# Mutating a minibinder against a PepSY domain-containing protein

The target is a PepSY domain-containing protein from Chromatiaceae, possibly a single domain of it.

Target sequence: MADINAPTEVLSIKAPMGEVLEVANAHFKLQGFEVTGYDIILMTSEDTWIVYYQPFDHPRGQRGSADKKSYTVEVDKITNKVISAYYAR

Starting binder sequence: SEIIVIERPQLMRMVDELVEREGDEELIEEVEEAKEEGREAELIGIVVRHVGDPRAIREALRELLRER

Predicted complex (target, then binder):
């Protein structure tokens, strides 16, 4: 049996999204965070990309009381640079 | 680790549906304030807190798109 490692889920993203993730992740790592501890939600907005980092230990339905806080990085669509970054409230 | 891509109209529909089905006064006020101030990341946070993990968000998006 030679193909037991076949992928069960395939992620396909457009190249600009990959570049945005690289920029946001680089910023995130410079702040001292470890990307492997978070899920990532990427949303395009009018002029920015929003990269939302959700820690694995955030209980469903809980507001503002997790051990780790969610974090947001906003990347400008024109310059492809981080223009804002902040903790979720 | 999951990576989820959400388009803005899909986010808004998920938020509106959440408010309609389970919205109490606190949720309604939080959503309205975020919309008025253009704080879209807070809307993402609202969805994540109520749906939970990214796989559940992905499945909710699939169901929402199917209903059209």
């Amino acid at each position: 049996m030679a193909d037991i490692n076949a992928p069960t889920e395939v992620l396909s993203i457009k190249a600009p999204m990959g570049e945005v993730l690289e920029v946001a992740n680089a910023h995130f790592k410079l702040q001292g965070f470890e990307v492997t501890g978070y899920d990532i939600i990427l949303m395009t907005s009018e002029d920015t990309w929003i990269v939302y980092y959700q820690p694995f230990d955030h209980p469903r339905g809980q507001r503002g009381s997790a051990d780790k806080k969610s974090y947001t990085v906003e990347v400008d669509k024109i310059t492809n640079k981080v223009i804002s970054a902040y903790y979720a409230r | 680790s999951e990576i989820i891509v959400i388009e803005r109209p899909q986010l808004m529909r998920m938020v509106d549906e959440l408010v309609e089905r389970e919205g109490d006064e606190e949720l309604i006020e939080e959503v309205e304030e975020a919309k008025e101030e253009g704080r879209e990341a807070e809307l993402i946070g609202i969805v994540v807190r109520h749906v939970g993990d990214p796989r559940a968000i992905r499945e909710a998006l699939r169901e929402l798109l199917r209903e059209r």

Every structure and outcome here is computed, and none comes from a measurement.

## E2D/A41L

In the starting binder, the first template, Glu2 hydrogen-bonds through its backbone to target Asp39 and Ile40 and lies near target Glu9. Binder Ala41, in helix 3, touches target Thr72. Predicted binding is far weaker, and no reliable pose emerges to show which mutation is responsible.

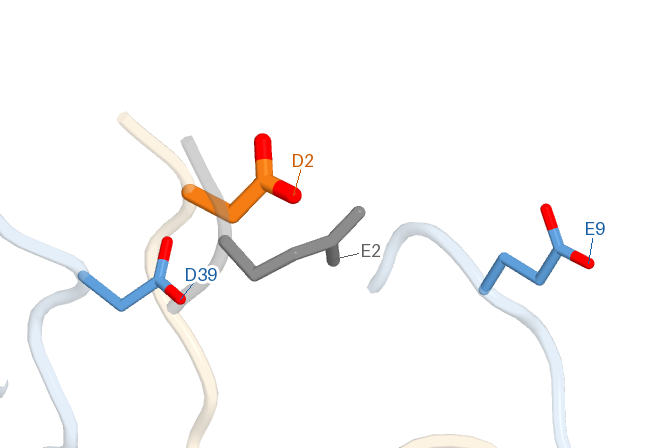
E2D beside target Glu9 and Asp39, with the old side chain gray, the new one orange and target residues blue. The close-ups each come from a single predicted structure, whose polar contacts are dashed; the discussion ignores those that don't recur across predictions.

## S1Q/H50D

Binder Ser1 only grazes target Thr36, Tyr38, Asp39 and Phe56, while binder His50 in helix 3 has no lasting contact. The variant is predicted to bind worse. Its placement is uncertain, leaving the cause open.

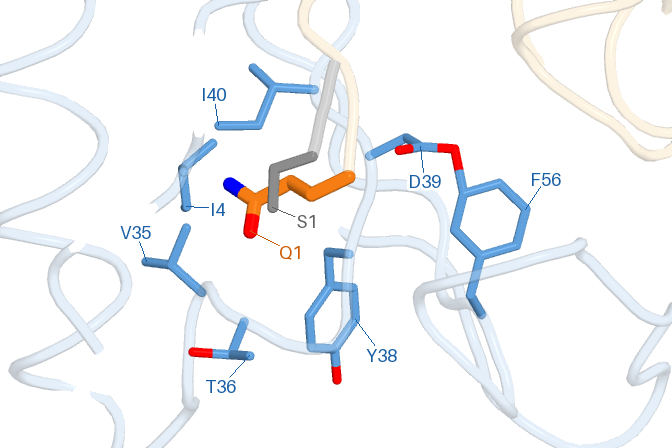
S1Q near target Thr36, Tyr38, Asp39 and Phe56.

## I44A/H50N

Binder Ile44, in helix 3, rests against target Ile41, Met43 and Tyr52; binder His50 has no steady partner. This pair comes out far behind in the prediction, without a dependable pose. Alanine probably leaves a hydrophobic patch uncovered, though H50N may contribute.

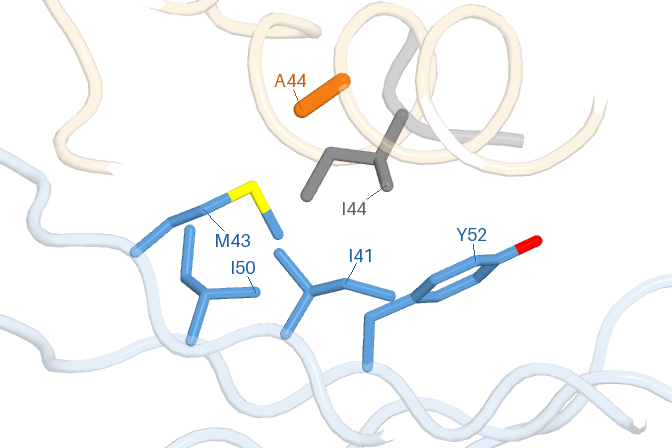
I44A among target Ile41, Met43, Ile50 and Tyr52.

## R49Q/A56K

Neither binder Arg49 in helix 3 nor Ala56 in helix 4 consistently touches the target. The mutations are predicted to be strongly deleterious. The complex is no longer confidently modelled, and the contacts do not explain why.

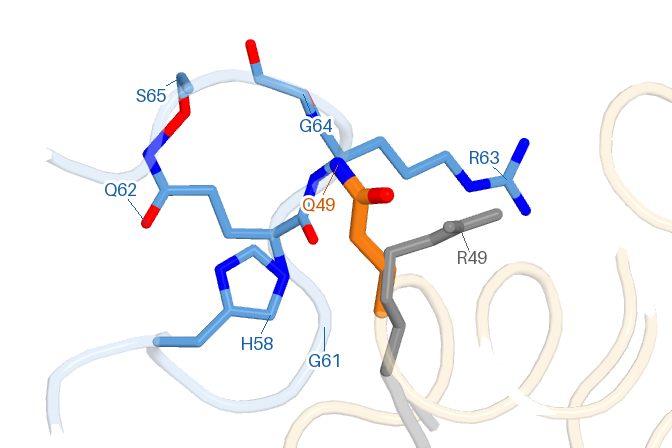
R49Q, overlaid on the template's pose, near target Gly61, Gln62 and Arg63.

## I3V/E40D

Ile3, in the binder's strand, contacts target Leu11, Leu21 and Ile40. Binder Glu40, in helix 3, touches target Met43 and hydrogen-bonds to target Ser45. Predicted binding is far stronger, and this variant becomes the template.

Binder Val3 keeps target Leu21 and Ile40, while binder Asp40 keeps both partners and adds target Ile50. Binder Ile6 and Arg8 now reach target Met43, binder Arg55 meets target Asp39, and binder Glu2 no longer sits near the like charge of target Glu9. Each new side chain is one carbon shorter, which may let the binder settle closer, but their contributions cannot be separated.

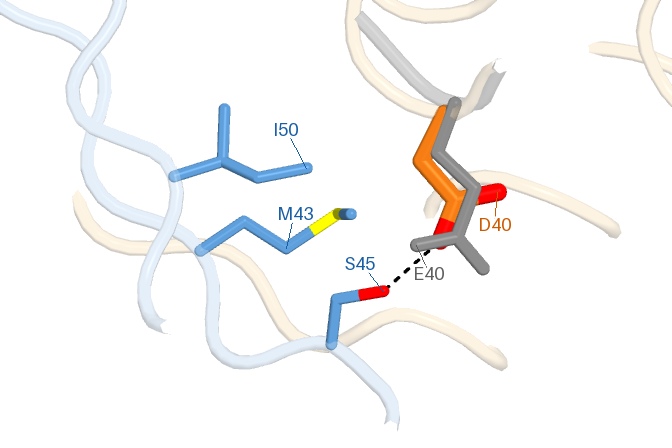
E40D with target Met43, Ser45 and Ile50.

## I6L/V48A

Binder Ile6 lies against target Ile41 and Met43 and pairs its backbone with target Leu42. Binder Val48, in helix 3, touches target Gln54. The variant is predicted to bind much worse than the new template.

Binder Leu6 retains the old contacts, and Ala48 meets target Tyr52 instead. Binder Ala41 trades target Thr72 and Tyr86 for Ile50, and binder Val5 loses target Leu42, suggesting that both helix and strand shift.

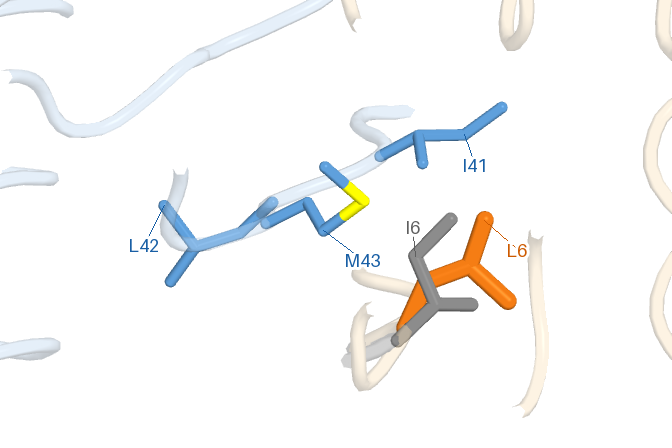
I6L against target Ile41, Leu42 and Met43.

## V3Y/I6L

Both mutations fall in the binder's strand, where Val3 contacts target Leu21 and Ile40, and Ile6 spans target Ile41 to Met43. The pair comes out behind in the prediction.

Binder Tyr3 adds target Leu11, and binder Ser1 bonds to the backbone of target Val35. Binder Val5 loses target Leu42 in both I6L variants, so the β-branched isoleucine may seat the strand better than leucine.

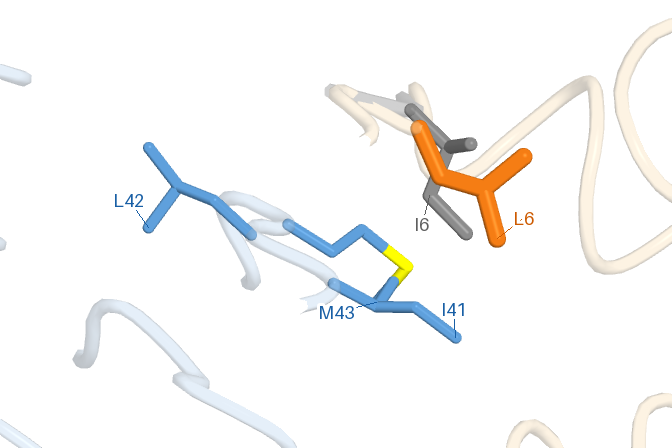
I6L and neighbouring target Ile41, Leu42 and Met43.

## R8Q/L11Y

Binder Arg8 and Leu11, in helix 1, both lean on target Met43. Predicted binding is much weaker, with no trustworthy pose. Tyrosine may be too bulky beside that methionine, although its effect is not isolated.

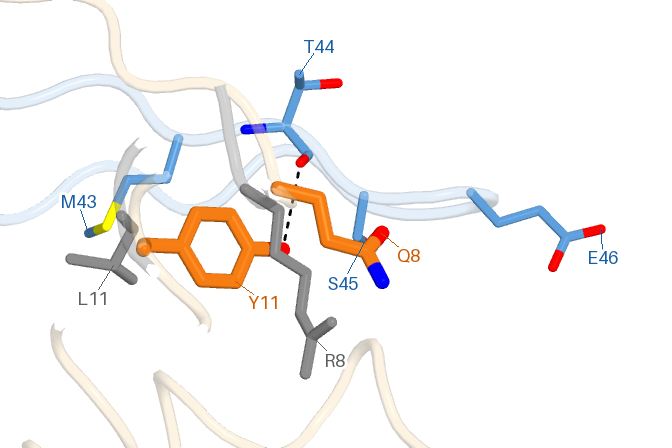
R8Q/L11Y near target Met43, Thr44, Ser45 and Glu46.

## D53S/L64V

Binder Asp53 sits in a loop close to target Asp39, while binder Leu64 in helix 4 has no regular target contact. The pair is predicted to be beneficial and is carried forward into the template.

Neither new residue steadily touches the target, and binder Ser1 gains a hydrogen bond to the backbone of target Val35. Relief of repulsion between the two aspartates is the likeliest explanation, though L64V could also matter.

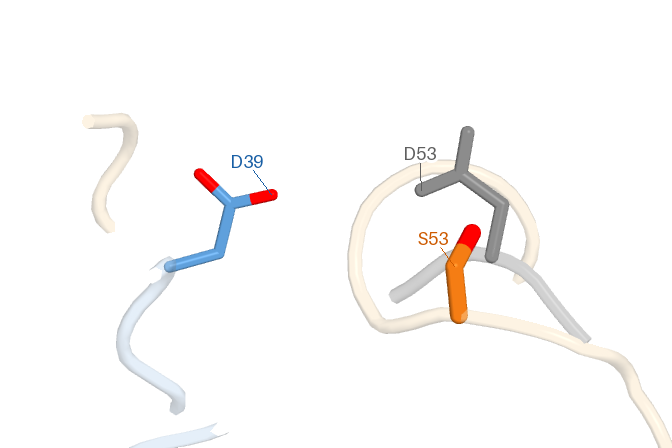
D53S beside target Asp39.

## E2S/V48A

Binder Glu2 bonds through its backbone to target Asp39 and Ile40, and binder Val48 contacts target Gln54. The prediction puts this variant far behind the template.

Binder Ser2 adds a hydrogen bond to target Asp39, and Ala48 touches target Tyr52 while its backbone bonds to target Gln54. Binder Glu22 and Arg49 also gain polar links to target Arg60 and Gly61, respectively. However, binder Ala41 loses target Thr72 and Tyr86, and binder Pro54 loses target Ile41. The added polar contacts apparently cannot replace that packing.

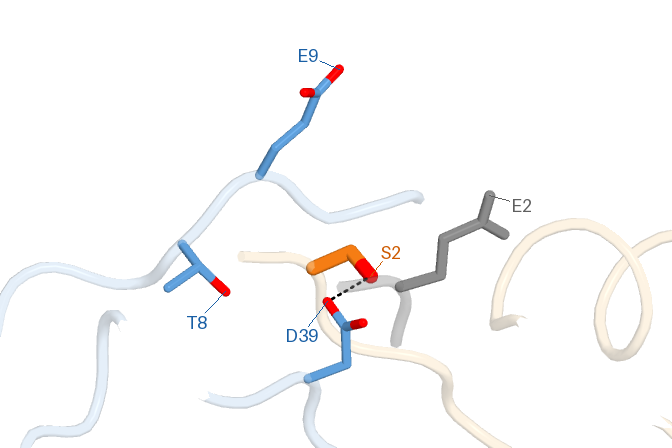
E2S with target Thr8, Glu9 and Asp39.

## E36R/I44L

Binder Glu36, in helix 2, has no stable target partner; binder Ile44 covers target Ile41, Met43 and Tyr52. The variant is predicted to bind far worse.

Binder Arg36 finds no partner either. Binder Leu44 and Arg8 both lose target Met43, and binder Val3 loses target Leu21. Leucine matches isoleucine in size, so side-chain shape probably matters here.

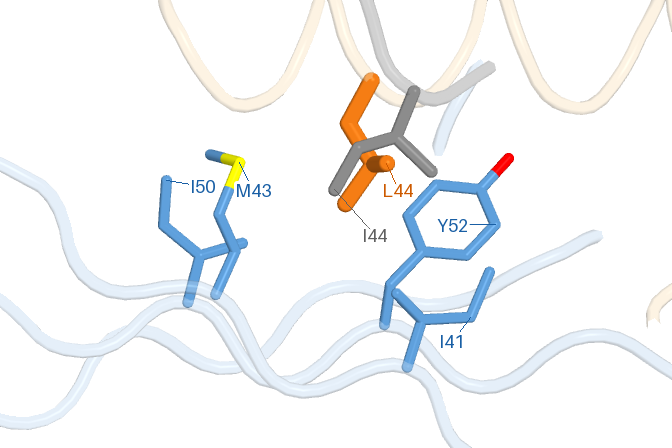
I44L among target Ile41, Met43, Ile50 and Tyr52.

## I44V/P54Q

Binder Ile44 sits on target Ile41, Met43 and Tyr52, and binder Pro54, in helix 4, meets target Asp39, Ile41 and Gln54. Together the mutations are predicted to be highly deleterious.

Binder Val44 keeps its partners. The new glutamine bonds to the backbone of target Ile40 but gives up target Ile41 and Gln54. Binder Arg8 and Ala41 also lose their packing, suggesting a wider shift that either mutation could cause.

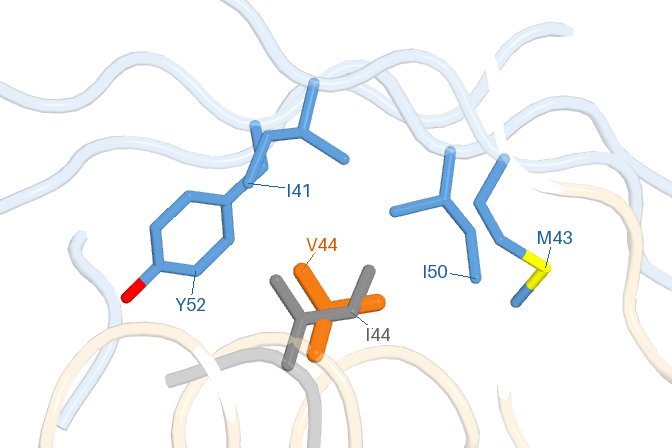
I44V facing target Ile41, Met43, Ile50 and Tyr52.

## R8P/P54M

Binder Arg8 touches target Met43, and binder Pro54 lies against target Asp39, Ile41 and Gln54. Predicted binding is weaker.

Both new residues keep those partners, and binder Pro8 adds target Thr44. However, target Asp39 loses its packing with binder Arg55 and lies near the like-charged binder Glu2, a plausible source of the penalty.

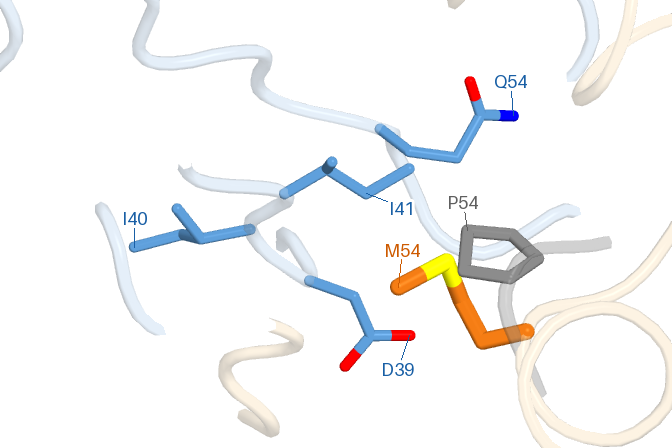
P54M with target Asp39, Ile40, Ile41 and Gln54.

## I4F/V48A

Binder Ile4 pairs its backbone with target Ile40 and Leu42, and binder Val48 rests on target Gln54. This combination comes out far behind in the prediction.

Binder Phe4 preserves the pairing and adds target Asp39, while Ala48 switches to target Tyr52. As in every V48A variant, binder Ala41 loses target Thr72 and Tyr86, so valine probably helps position helix 3.

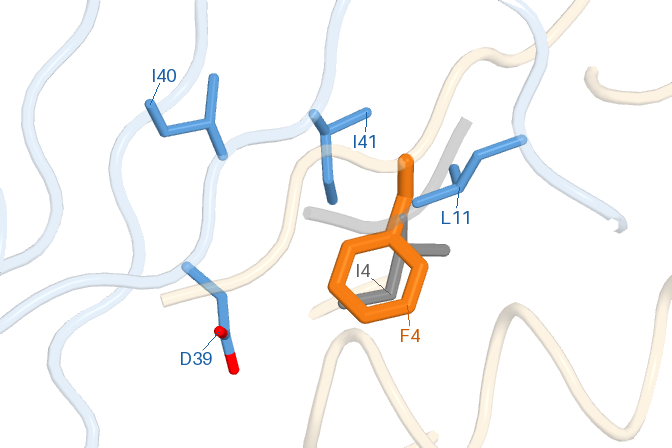
I4F near target Leu11, Asp39, Ile40 and Ile41.

## E29R/P54M

Binder Glu29, in helix 2, makes no persistent contact, whereas binder Pro54 touches target Asp39, Ile41 and Gln54. The variant is predicted to bind much worse.

Binder Arg29 stays unengaged, and Met54 lacks the contact with target Gln54. Target Asp39 loses its salt bridge to binder Arg55 and again lies near binder Glu2. Methionine seems to disturb this region in both P54M variants.

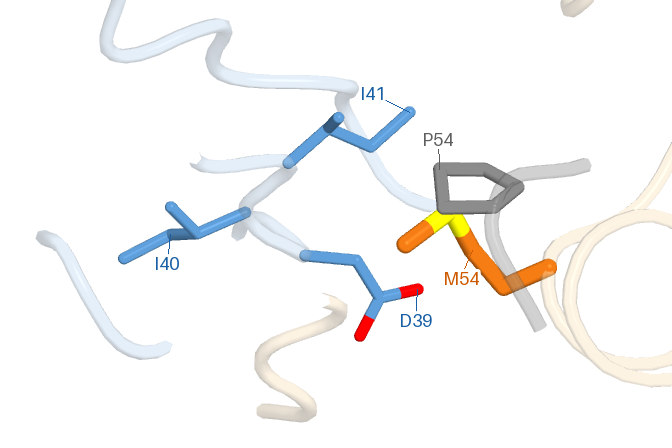
P54M near target Asp39, Ile40 and Ile41, with the template overlaid on the new pose.

## L11Y/D40V

Binder Leu11 and Asp40 both contact target Met43, and the aspartate hydrogen-bonds to target Ser45. Predicted binding is far weaker, and the binder cannot be placed with confidence. Valine's side chain cannot form that bond, and tyrosine may crowd the methionine; either could account for the loss.

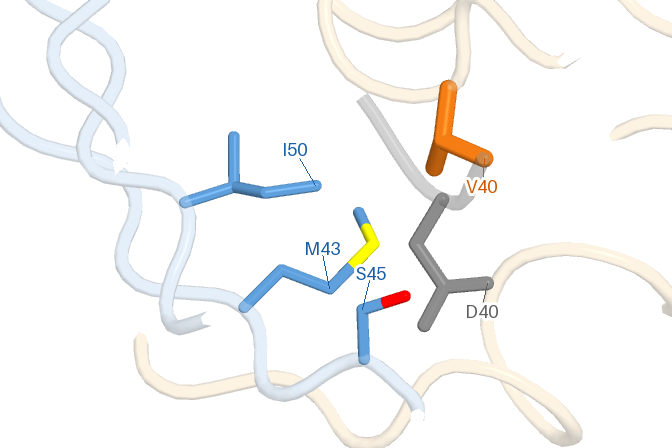
D40V beside target Met43, Ser45 and Ile50.

## I3V/E40D/D53S/L64V

The best design overall carries these four mutations. It is predicted to bind far better than the starting binder, with a confidently modelled interface.

Final sequence: SEVIVIERPQLMRMVDELVEREGDEELIEEVEEAKEEGRDAELIGIVVRHVGSPRAIREALREVLRER

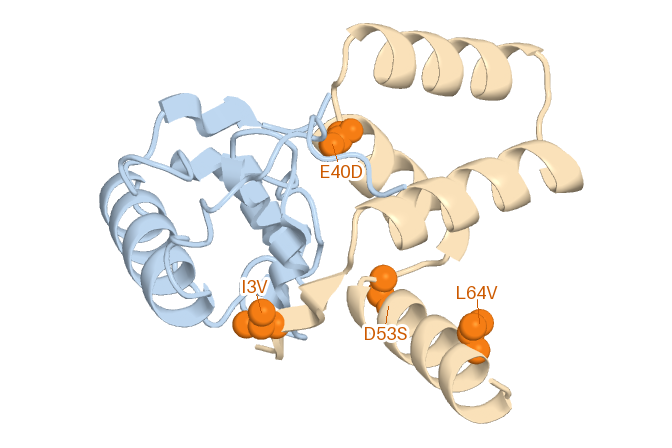
The final complex, with the target pale blue, the binder pale orange and the side chains of I3V/E40D/D53S/L64V as orange spheres.

## What this target wants from a binder

Because mutations come in pairs, single-position preferences are inferences. The predictions favor a binder strand whose positions 2, 4 and 6 pair with the backbone of target Ile40 and Leu42. Its packing side chains are β-branched and hydrophobic: Val3 against target Leu21 and Ile40, Val5 against target Met17 and Leu42, and Ile6 against target Ile41 and Met43.

They also favor a close fit around target Met43, supplied by binder Arg8, Leu11, Ile44 and a short Asp40 that bonds to target Ser45. A small binder Ala41 suits target Thr72 and Tyr86, while binder Val48 and Pro54 sit against target Gln54. Charges are best kept complementary: neutral binder Ser53 and positive Arg55 near target Asp39, and binder Glu42 opposite target Arg89.

The predictions disfavor variants that reshape binder Ile6 or Ile44, shrink Val48, enlarge Leu11 or Ala41, or replace Pro54. In these models, extra hydrogen bonds do not compensate for disturbed packing.